Designing an antibody against a bacterial DUF2190 protein

The target is a bacterial DUF2190 domain-containing protein. Its site combines strands and loops, with hydrophobic side chains lying among charged ones.

Target sequence: MKNFVQEGCYVEVTLPYARLSGEGVLVGTSLFGVCVVDGASGASINIHTEGVYDLTAATGAGTDAVVGAKAYWDNTNKRITPVATSNTYVGVFLAAKATADALARVRLNEMVV

Starting antibody Fv: VH: EVQLQQSGAELVKPGASVKLSCTASGFTFILNHIHWVKQRPEKGLEWIGRIFPLFGVIKYDPKFQDKATITADTSSNTAYLQLSSLTSEDTAVYYCAGGPSSWFMYWGQGTTLTVSS VL: DIQMTQSPASLSASVGETVTITCRASGNIDDDLAWYQQKQGKSPQLLVYNADILGDGVPSRFSGSGSGTQYSLKINSLQPEDFGSYYCQHYDYRSFTFGGGTKLEIK

Backbone model:
């Protein structure tokens, strides 16, 4: 157990780019979570590093995924992809995603990798 | 399949209030933003405000802060737009729109509001 | 807040032509811009987000481009079903601002 004894890890971070509450953010190379409140680039806000979220997903060839496949964050386009190359591992798909689906259901891994 | 189903057309008198609804299916309501947008025939699209139900975050365009109230009922997957002190300037089509990001991935069919004396 | 100036306000073109619609932001928007199509009597539909990424199911004859304060939507080989209105939208955590719209009429 880290500094918290309860479910739902929330950590305060400095935002590297502006986000809405409910959007994903990658801080540094490996810390991913979902913003609790809106914030500008440079703002200190809490992110939730665990749980299940709907996040914007890549579409097109090679973007389909089965339940349990690894989910990665494309920090350039700010979206979830099953493609590992140049992207950051952030969790797993909890629903199958067809190539045309622009929304992914992802369980966050809570891990810094 | 994602759907945002809006309530039916309204005809109301000036000075009244109205509550429009937007019911979501095909995605998890509390995990997505719901926005409200106004469209008048002589004007384009105007953003009214949004709600992110999971964290209870609500934001309004300043032009609508004294006109609009956005709420959500997570048990019925329904967002609401209440408009108060109606005038002829409130005659418009009102859309709900939503998705997990800042841009509007899904749109409702629109609700026509007519304010007429 | 950022204002979006969209031009032209209306445009007539023939099937098969290429058209370009532009949006200018009053300040840098860092590609936080979407384009929507609205056909007569219908809801808007997403065409482009993040300035140049096509939405789901959008034909490849549509493309978005631009940076900083200047953005464009290009429609190659215009089809009859492309008739309607087009709106740009800037989004950030504070506000969501639409351009004034462009009505595209097919000759």
């Amino acid at each position: 157990m880290k500094n918290f004894v309860q479910e739902g890890c929330y950590v305060e971070v400095t935002l590297p780019y502006a986000r809405l509450s409910g959007e994903g953010v990658l801080v540094g190379t490996s810390l991913f979570g979902v913003c609790v409140v809106d914030g500008a680039s440079g703002a200190s806000i809490n992110i939730h590093t665990e749980g299940v979220y709907d996040l914007t997903a890549a579409t097109g060839a090679g973007t389909d995924a089965v339940v349990g496949a690894k989910a990665y964050w494309d920090n350039t386009n700010k979206r979830i992809t099953p493609v590992a190359t140049s992207n950051t591992y952030v969790g797993v798909f909890l629903a199958a995603k067809a190539t045309a689906d622009a929304l992914a259901r992802v369980r966050l891994n809570e891990m810094v990798v | 399949e994602v759907q945002l189903q809006q309530s039916g057309a309204e005809l109301v008198k000036p000075g009244a209030s109205v509550k429009l609804s937007c019911t979501a299916s095909g995605f998890t309501f509390i995990l997505n933003h719901i926005h409200w947008v106004k469209q008048r025939p002589e004007k384009g699209l105007e953003w009214i405000g949004r709600i992110f139900p999971l964290f209870g975050v609500i934001k309004y365009d300043p032009k609508f802060q004294d006109k609009a109230t956005i709420t959500a009922d997570t048990s019925s997957n329904t967002a609401y737009l209440q408009l108060s002190s109606l005038t002829s300037e409130d005659t418009a089509v009102y859309y709900c729109a939503g998705g997990p990001s800042s841009w509007f991935m899904y749109w409702g069919q629109g609700t026509t509001l007519t304010v007429s004396s | 807040d950022i204002q979006m100036t969209q031009s032209p306000a209306s445009l007539s073109a023939s099937v098969g032509e290429t058209v370009t619609i532009t949006c200018r932001a009053s300040g840098n928007i860092d590609d936080d811009l979407a384009w929507y199509q609205q056909k007569q009597g219908k809801s808007p539909q997403l065409l482009v987000y993040n300035a140049d990424i096509l939405g789901d199911g959008v034909p490849s004859r549509f493309s978005g481009s631009g940076s900083g304060t200047q953005y464009s939507l290009k429609i190659n080989s215009l089809q009859p079903e492309d008739f309607g209105s087009y709106y740009c939208q800037h989004y950030d955590y504070r506000s969501f601002t639409f351009g004034g719209g462009t009505k595209l009429e097919i000759k």

Numbering runs sequentially along each chain. All structures and binding outcomes here come from computation, not measurement. Each variant is built on the running best, initially the starting antibody.

What does heavy-chain N32→T do in CDR-H1, where the asparagine hydrogen-bonds to target D54?

Prediction: Computed binding goes down. The complex cannot be modelled reliably, but the shorter threonine may fail to reach target D54.

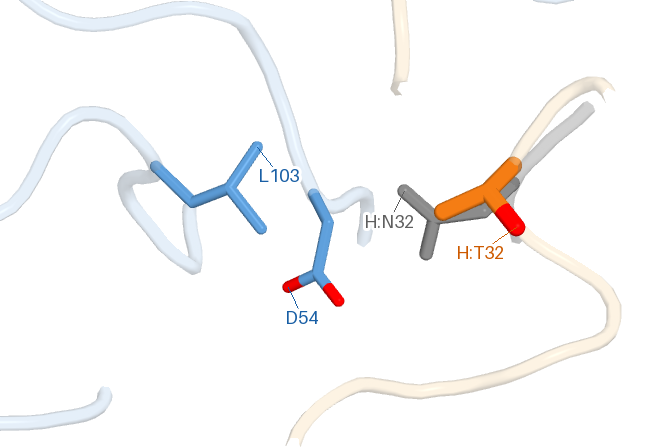
Heavy-chain N32→T is shown with target D54 and L103, the old side chain in gray, the new in orange and the target's residues in blue. These views use one predicted model apiece and draw its polar contacts as dashes; the discussion ignores those that don't recur across predictions.

What follows from heavy-chain V57→W + Y106→P with light-chain Y49→H + Y93→R? In that order, the old residues meet target S21, graze L103, hydrogen-bond to R79 and cover D38 to A40.

Prediction: The set is expected to hurt greatly. No dependable structure emerges, and no single substitution can be blamed.

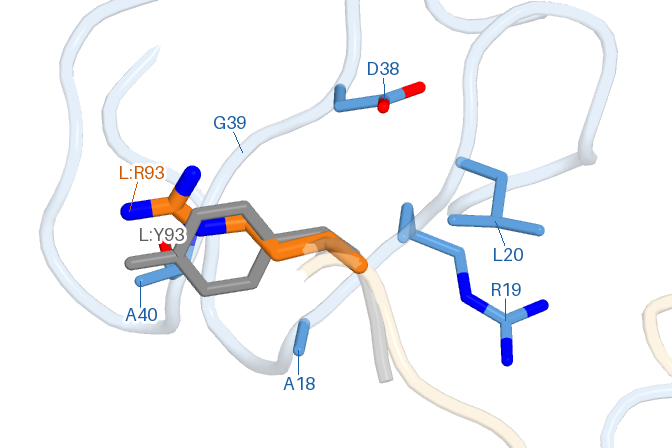
Light-chain Y93→R is shown with target A18 to L20 and D38 to A40.

How does heavy-chain L31→F + S102→R with light-chain D32→N + G55→A fare? The leucine rests against target Y53 and D54, the serine hydrogen-bonds to target E23, and neither light-chain residue makes lasting contact.

Prediction: This variant is predicted to strengthen binding and becomes the running best. The phenylalanine extends its reach to target V52. The arginine forms a salt bridge with target E23, lies along L20 and hydrogen-bonds to the backbone of A18, though it nears the positive R19. These gains may outweigh losses that include the bond from heavy-chain N32 to target D54, but this variant alone cannot divide the credit.

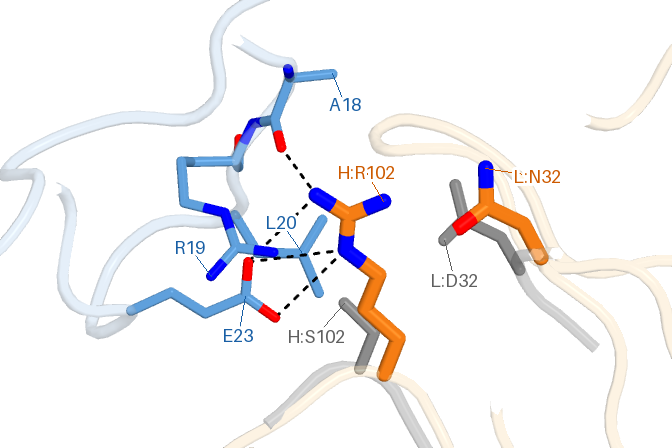
Heavy-chain S102→R + light-chain D32→N are shown with target A18, R19, L20 and E23.

What about heavy-chain F31→M + R102→S with light-chain Y93→W + F96→W? The heavy-chain pair holds the contacts just described. Light-chain Y93 meets target A18, L20, G39 and A40, while light-chain F96 brushes target L20.

Prediction: The combination is predicted to destabilize the complex. Its geometry is uncertain, although serine cannot preserve the salt bridge, which may contribute.

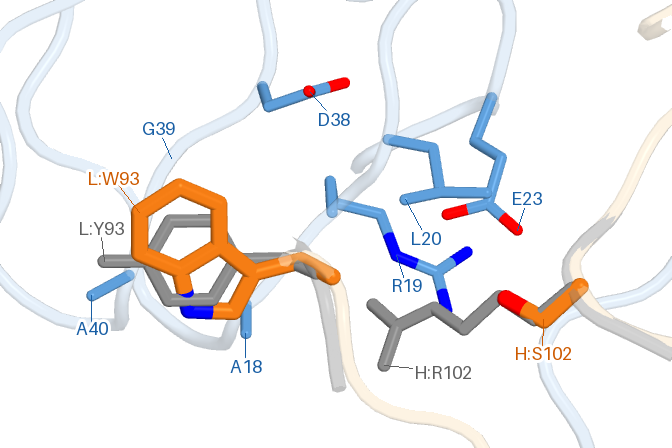
Light-chain Y93→W + heavy-chain R102→S are shown with target A18 to L20, E23 and D38 to A40.

Does heavy-chain F29→V matter, at a CDR-H1 position with no sustained target contact?

Prediction: Computed binding is about level, and the running best stays. Valine also makes no lasting contact. Nearby shifts may cancel out: heavy-chain N32 regains its bond to target D54, while heavy-chain F31 trades target Y53 for R105.

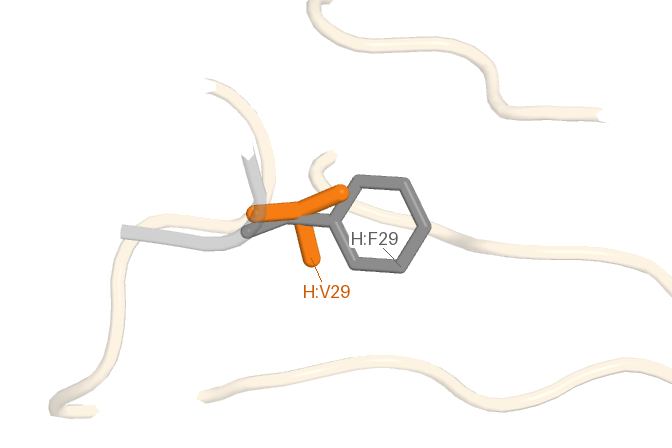
Heavy-chain F29→V is shown with no target residue near enough to draw.

What happens with heavy-chain R102→V and light-chain I53→F + D56→W + Y93→H? The arginine pairs with target E23, the isoleucine has no regular partner, the aspartate grazes target A100, and the tyrosine spans the target loops around A18 and G39.

Prediction: Computed binding goes down sharply. Without a trustworthy structure, losing the arginine's charge is only one possible cause.

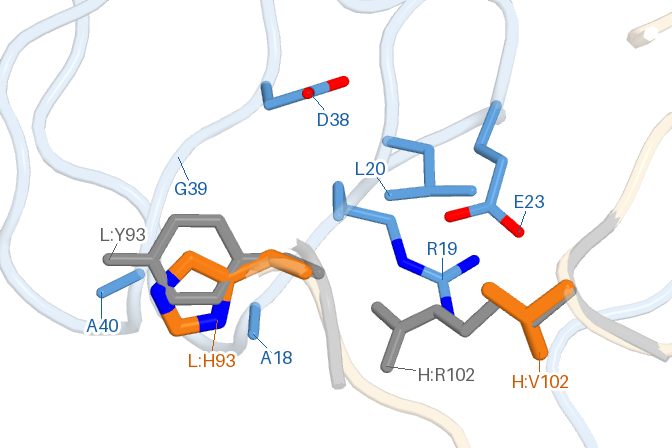
Light-chain Y93→H + heavy-chain R102→V are shown with target A18 to L20, E23 and D38 to A40.

What does heavy-chain N32→T do in the present running best, where the asparagine only brushes target L103?

Prediction: It is predicted to strengthen binding greatly and is carried forward. Threonine also just brushes target L103, but heavy-chain P100 gains a backbone hydrogen bond to target T56 and contact with A102, and heavy-chain F55 reaches target H48. The same substitution was expected to hurt when asparagine bonded to target D54. With that bond already gone, a compact, branched side chain may help the neighbouring loops settle at little cost.

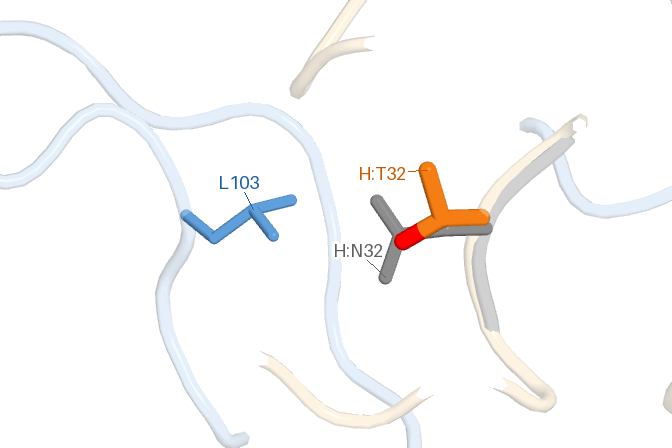
Heavy-chain N32→T is shown with target L103.

How does heavy-chain R102→S fare alone? This CDR-H3 arginine lies against target L20 and pairs with E23, close to R19.

Prediction: The reversion is expected to hurt badly. Serine hydrogen-bonds to target E23, and its CDR-H3 neighbours gain contacts with target T56. These apparently cannot replace the arginine's salt bridge and long packing surface, even with the repulsion from target R19 relieved.

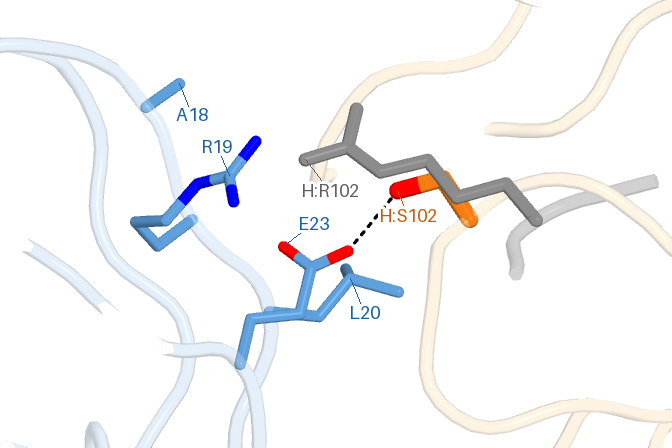
Heavy-chain R102→S is shown with target A18, R19, L20 and E23.

What comes of heavy-chain F29→V now that heavy-chain T32 is present? The phenylalanine still has no lasting target contact.

Prediction: Computed binding goes up, making this the running best. Valine stays off the target too. Light-chain Y93 gains target D38, while heavy-chain T28 loses a hydrogen bond to target D54 and heavy-chain V57 leaves target V37. These contacts do not explain the gain, which may reflect the shape of CDR-H1.

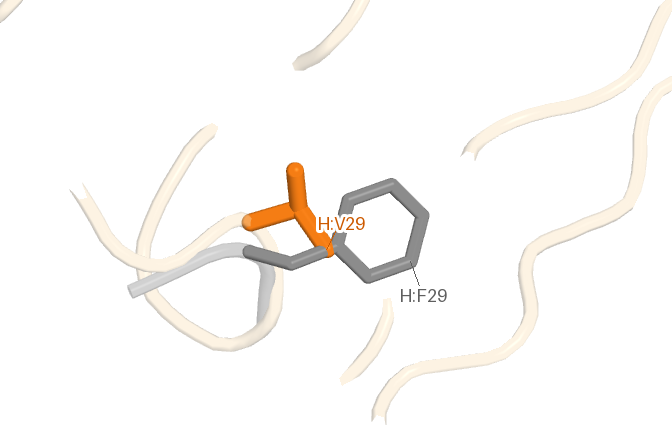
Heavy-chain F29→V is shown with no target residue in drawing range.

What is the effect of heavy-chain R50→F, where the CDR-H2 arginine forms a salt bridge with target D38?

Prediction: It is predicted to weaken binding. Phenylalanine only skims target S21 and D38, and light-chain Y93 loses touch with target D38. A neutral ring is probably a poor partner for this acidic spot.

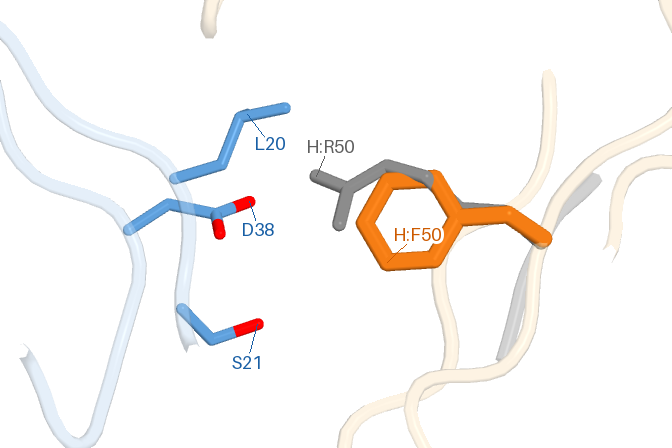
Heavy-chain R50→F is shown with target L20, S21 and D38.

What about heavy-chain F31→T + T32→A + L54→M with light-chain F96→P? In order, the old residues cover target V52 to D54, graze L103, lean on Y53 and brush L20.

Prediction: The set is predicted to destabilize the complex severely. Methionine keeps target Y53, but the other new residues make no stable contact, and hydrogen bonds to target R105 and T56 disappear. Removing the ring from the target's V52 to D54 strand is a plausible cause, though it is not isolated here.

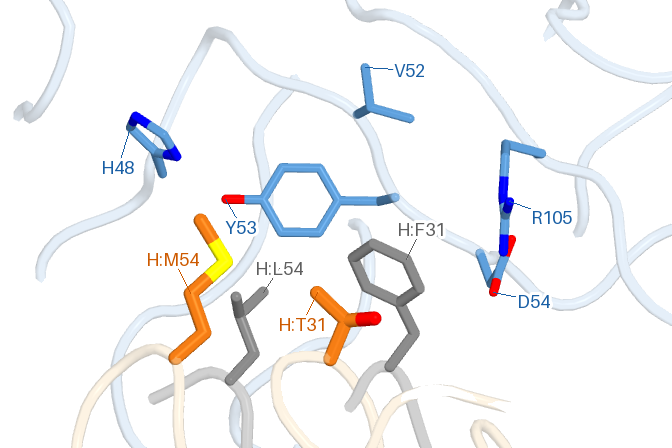
Heavy-chain F31→T + L54→M are shown with target H48, V52 to D54 and R105.

What does heavy-chain F52→T do, given that this CDR-H2 ring lies over target S21 and G22?

Prediction: Computed binding falls steeply. Threonine touches target S21 but not G22. Heavy-chain H33 shifts its hydrogen bond from the target's S21 backbone to E23, and heavy-chain T28 loses target R105. Glycine leaves the backbone exposed, so a broad, flat ring probably fits here better than a small branched group.

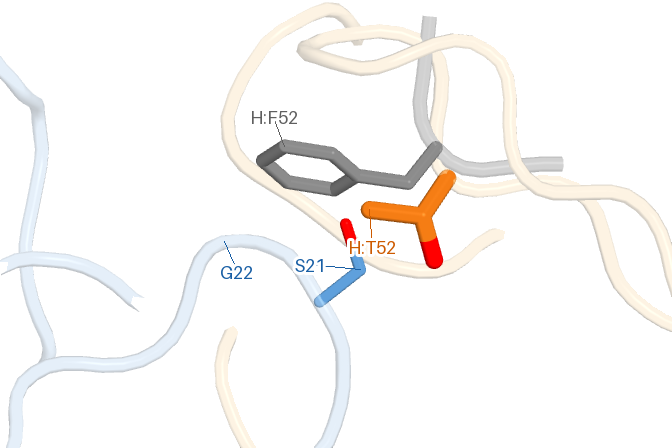
Heavy-chain F52→T is shown with target S21 and G22.

Does heavy-chain I30→L matter, where the CDR-H1 isoleucine has no consistent target partner?

Prediction: Computed binding hardly moves, and the substitution is not kept. Leucine is similar in size and also stays off the target, although heavy-chain T28 loses its bond to target R105.

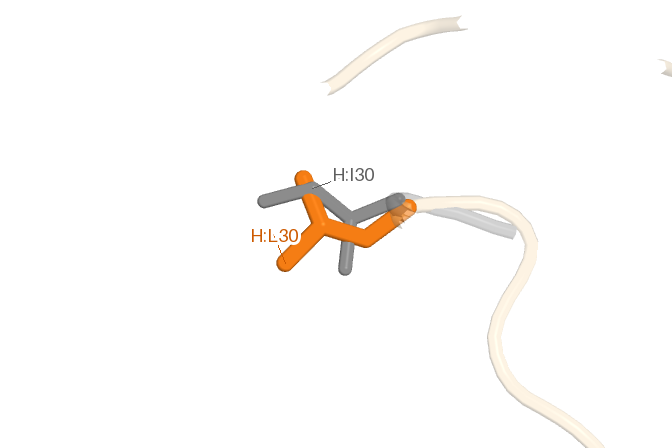
Heavy-chain I30→L is shown with no target residue close enough to include.

How does heavy-chain P100→F fare? This CDR-H3 proline sits against target A102 and L103, with its backbone hydrogen-bonded to target T56.

Prediction: It is expected to hurt substantially. Phenylalanine retains the packing but loses the hydrogen bond, and heavy-chain S101 now meets target L20 and E23. Proline's rigidity likely holds the loop in a shape that added bulk cannot supply.

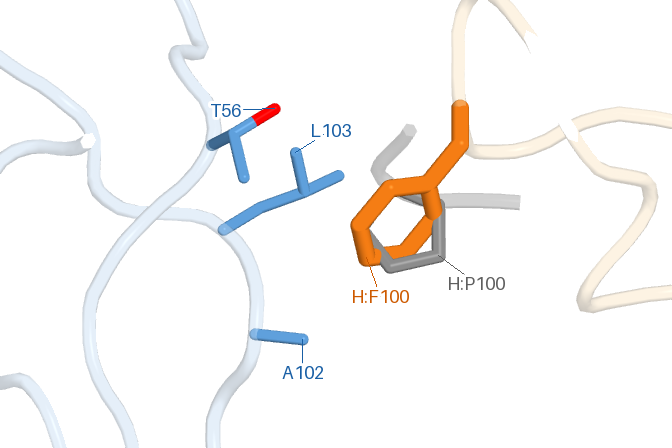
Heavy-chain P100→F is shown with target T56, A102 and L103.

What follows from heavy-chain T28→S + F31→W + F55→W + S101→A? Respectively, the old residues hydrogen-bond to target R105, cover V52 to D54, meet V34 to V36 and H48, and graze T56.

Prediction: This variant is predicted to weaken binding greatly. Both tryptophans add contacts, and alanine meets target E23. However, the new serine only brushes target D54 and R105, and heavy-chain P100 loses its backbone bond to target T56. Larger rings may disturb the overall fit, but the individual effects cannot be separated.

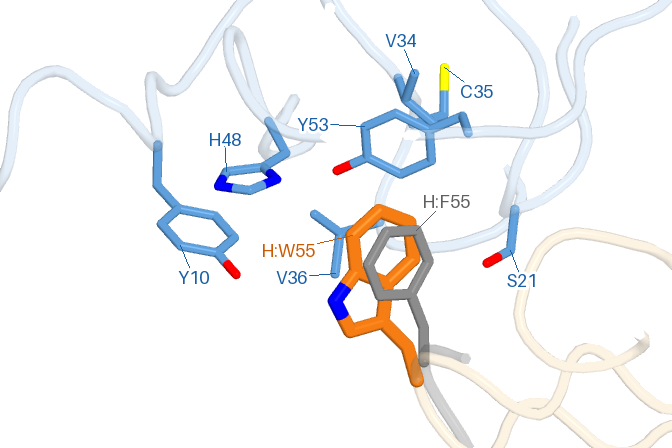
Heavy-chain F55→W is shown with target V34 to V36, H48 and Y53.

What happens with light-chain D31→N, at a CDR-L1 position without lasting target contact?

Prediction: Computed binding is essentially unchanged, so the running best stands. Asparagine finds no partner either, suggesting that this charge matters little.

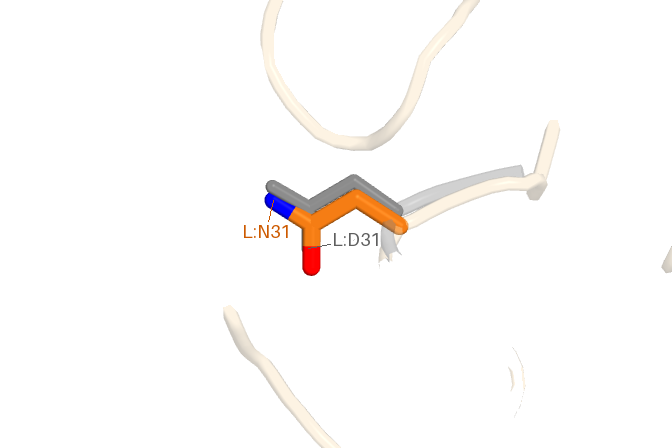
Light-chain D31→N is shown with no target residue near enough to draw.

What does light-chain Y93→W do alone, where the CDR-L3 tyrosine touches target A18 and D38 to A40?

Prediction: It is expected to make little difference and is not kept. Tryptophan loses target D38 but holds the rest, so either ring seems adequate.

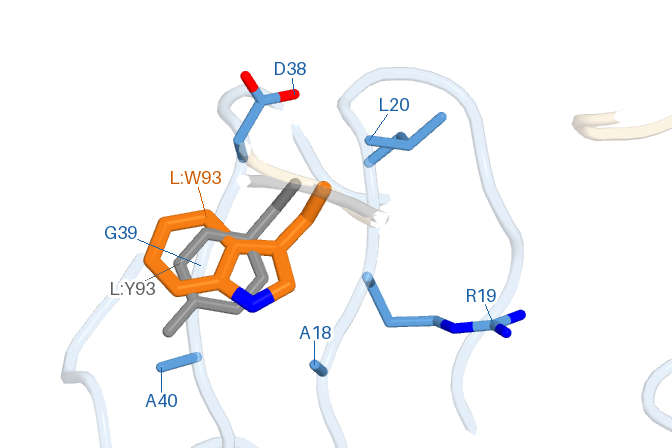
Light-chain Y93→W is shown with target A18 to L20 and D38 to A40.

The overall best carries heavy-chain F29→V + L31→F + N32→T + S102→R and light-chain D32→N + G55→A. Its interface is modelled with confidence, and it is predicted to bind far more strongly than the start.

Final sequence: VH: EVQLQQSGAELVKPGASVKLSCTASGFTVIFTHIHWVKQRPEKGLEWIGRIFPLFGVIKYDPKFQDKATITADTSSNTAYLQLSSLTSEDTAVYYCAGGPSRWFMYWGQGTTLTVSS VL: DIQMTQSPASLSASVGETVTITCRASGNIDDNLAWYQQKQGKSPQLLVYNADILADGVPSRFSGSGSGTQYSLKINSLQPEDFGSYYCQHYDYRSFTFGGGTKLEIK

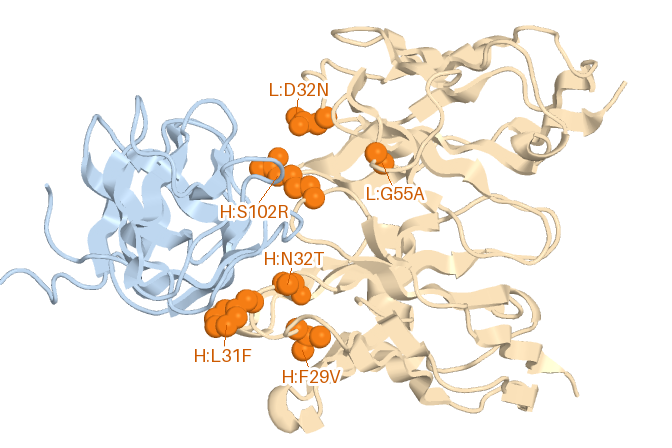
The final complex is shown with the target in pale blue, the binder in pale orange and side chains that differ from the start as orange spheres.

Against this target, the predictions favor arginines facing the acidic residues: heavy-chain R102 for target E23 and heavy-chain R50 for target D38. They also favor a flat ring at heavy-chain 52, over target S21 and G22, and proline at heavy-chain 100, beside target T56, A102 and L103. Heavy-chain F31 and F55 cover the target strands around Y53 and V34, though neither position is tested alone, and light-chain 93 accepts tyrosine or tryptophan.

Compact, branched residues at heavy-chain 29 and 32 are expected to help, but only in context: threonine at 32 after the set containing heavy-chain F31 and R102, and valine at 29 after that threonine. The predictions argue against removing either salt bridge, shrinking heavy-chain F52, replacing heavy-chain P100, or assuming that bigger side chains with more contacts make a better fit.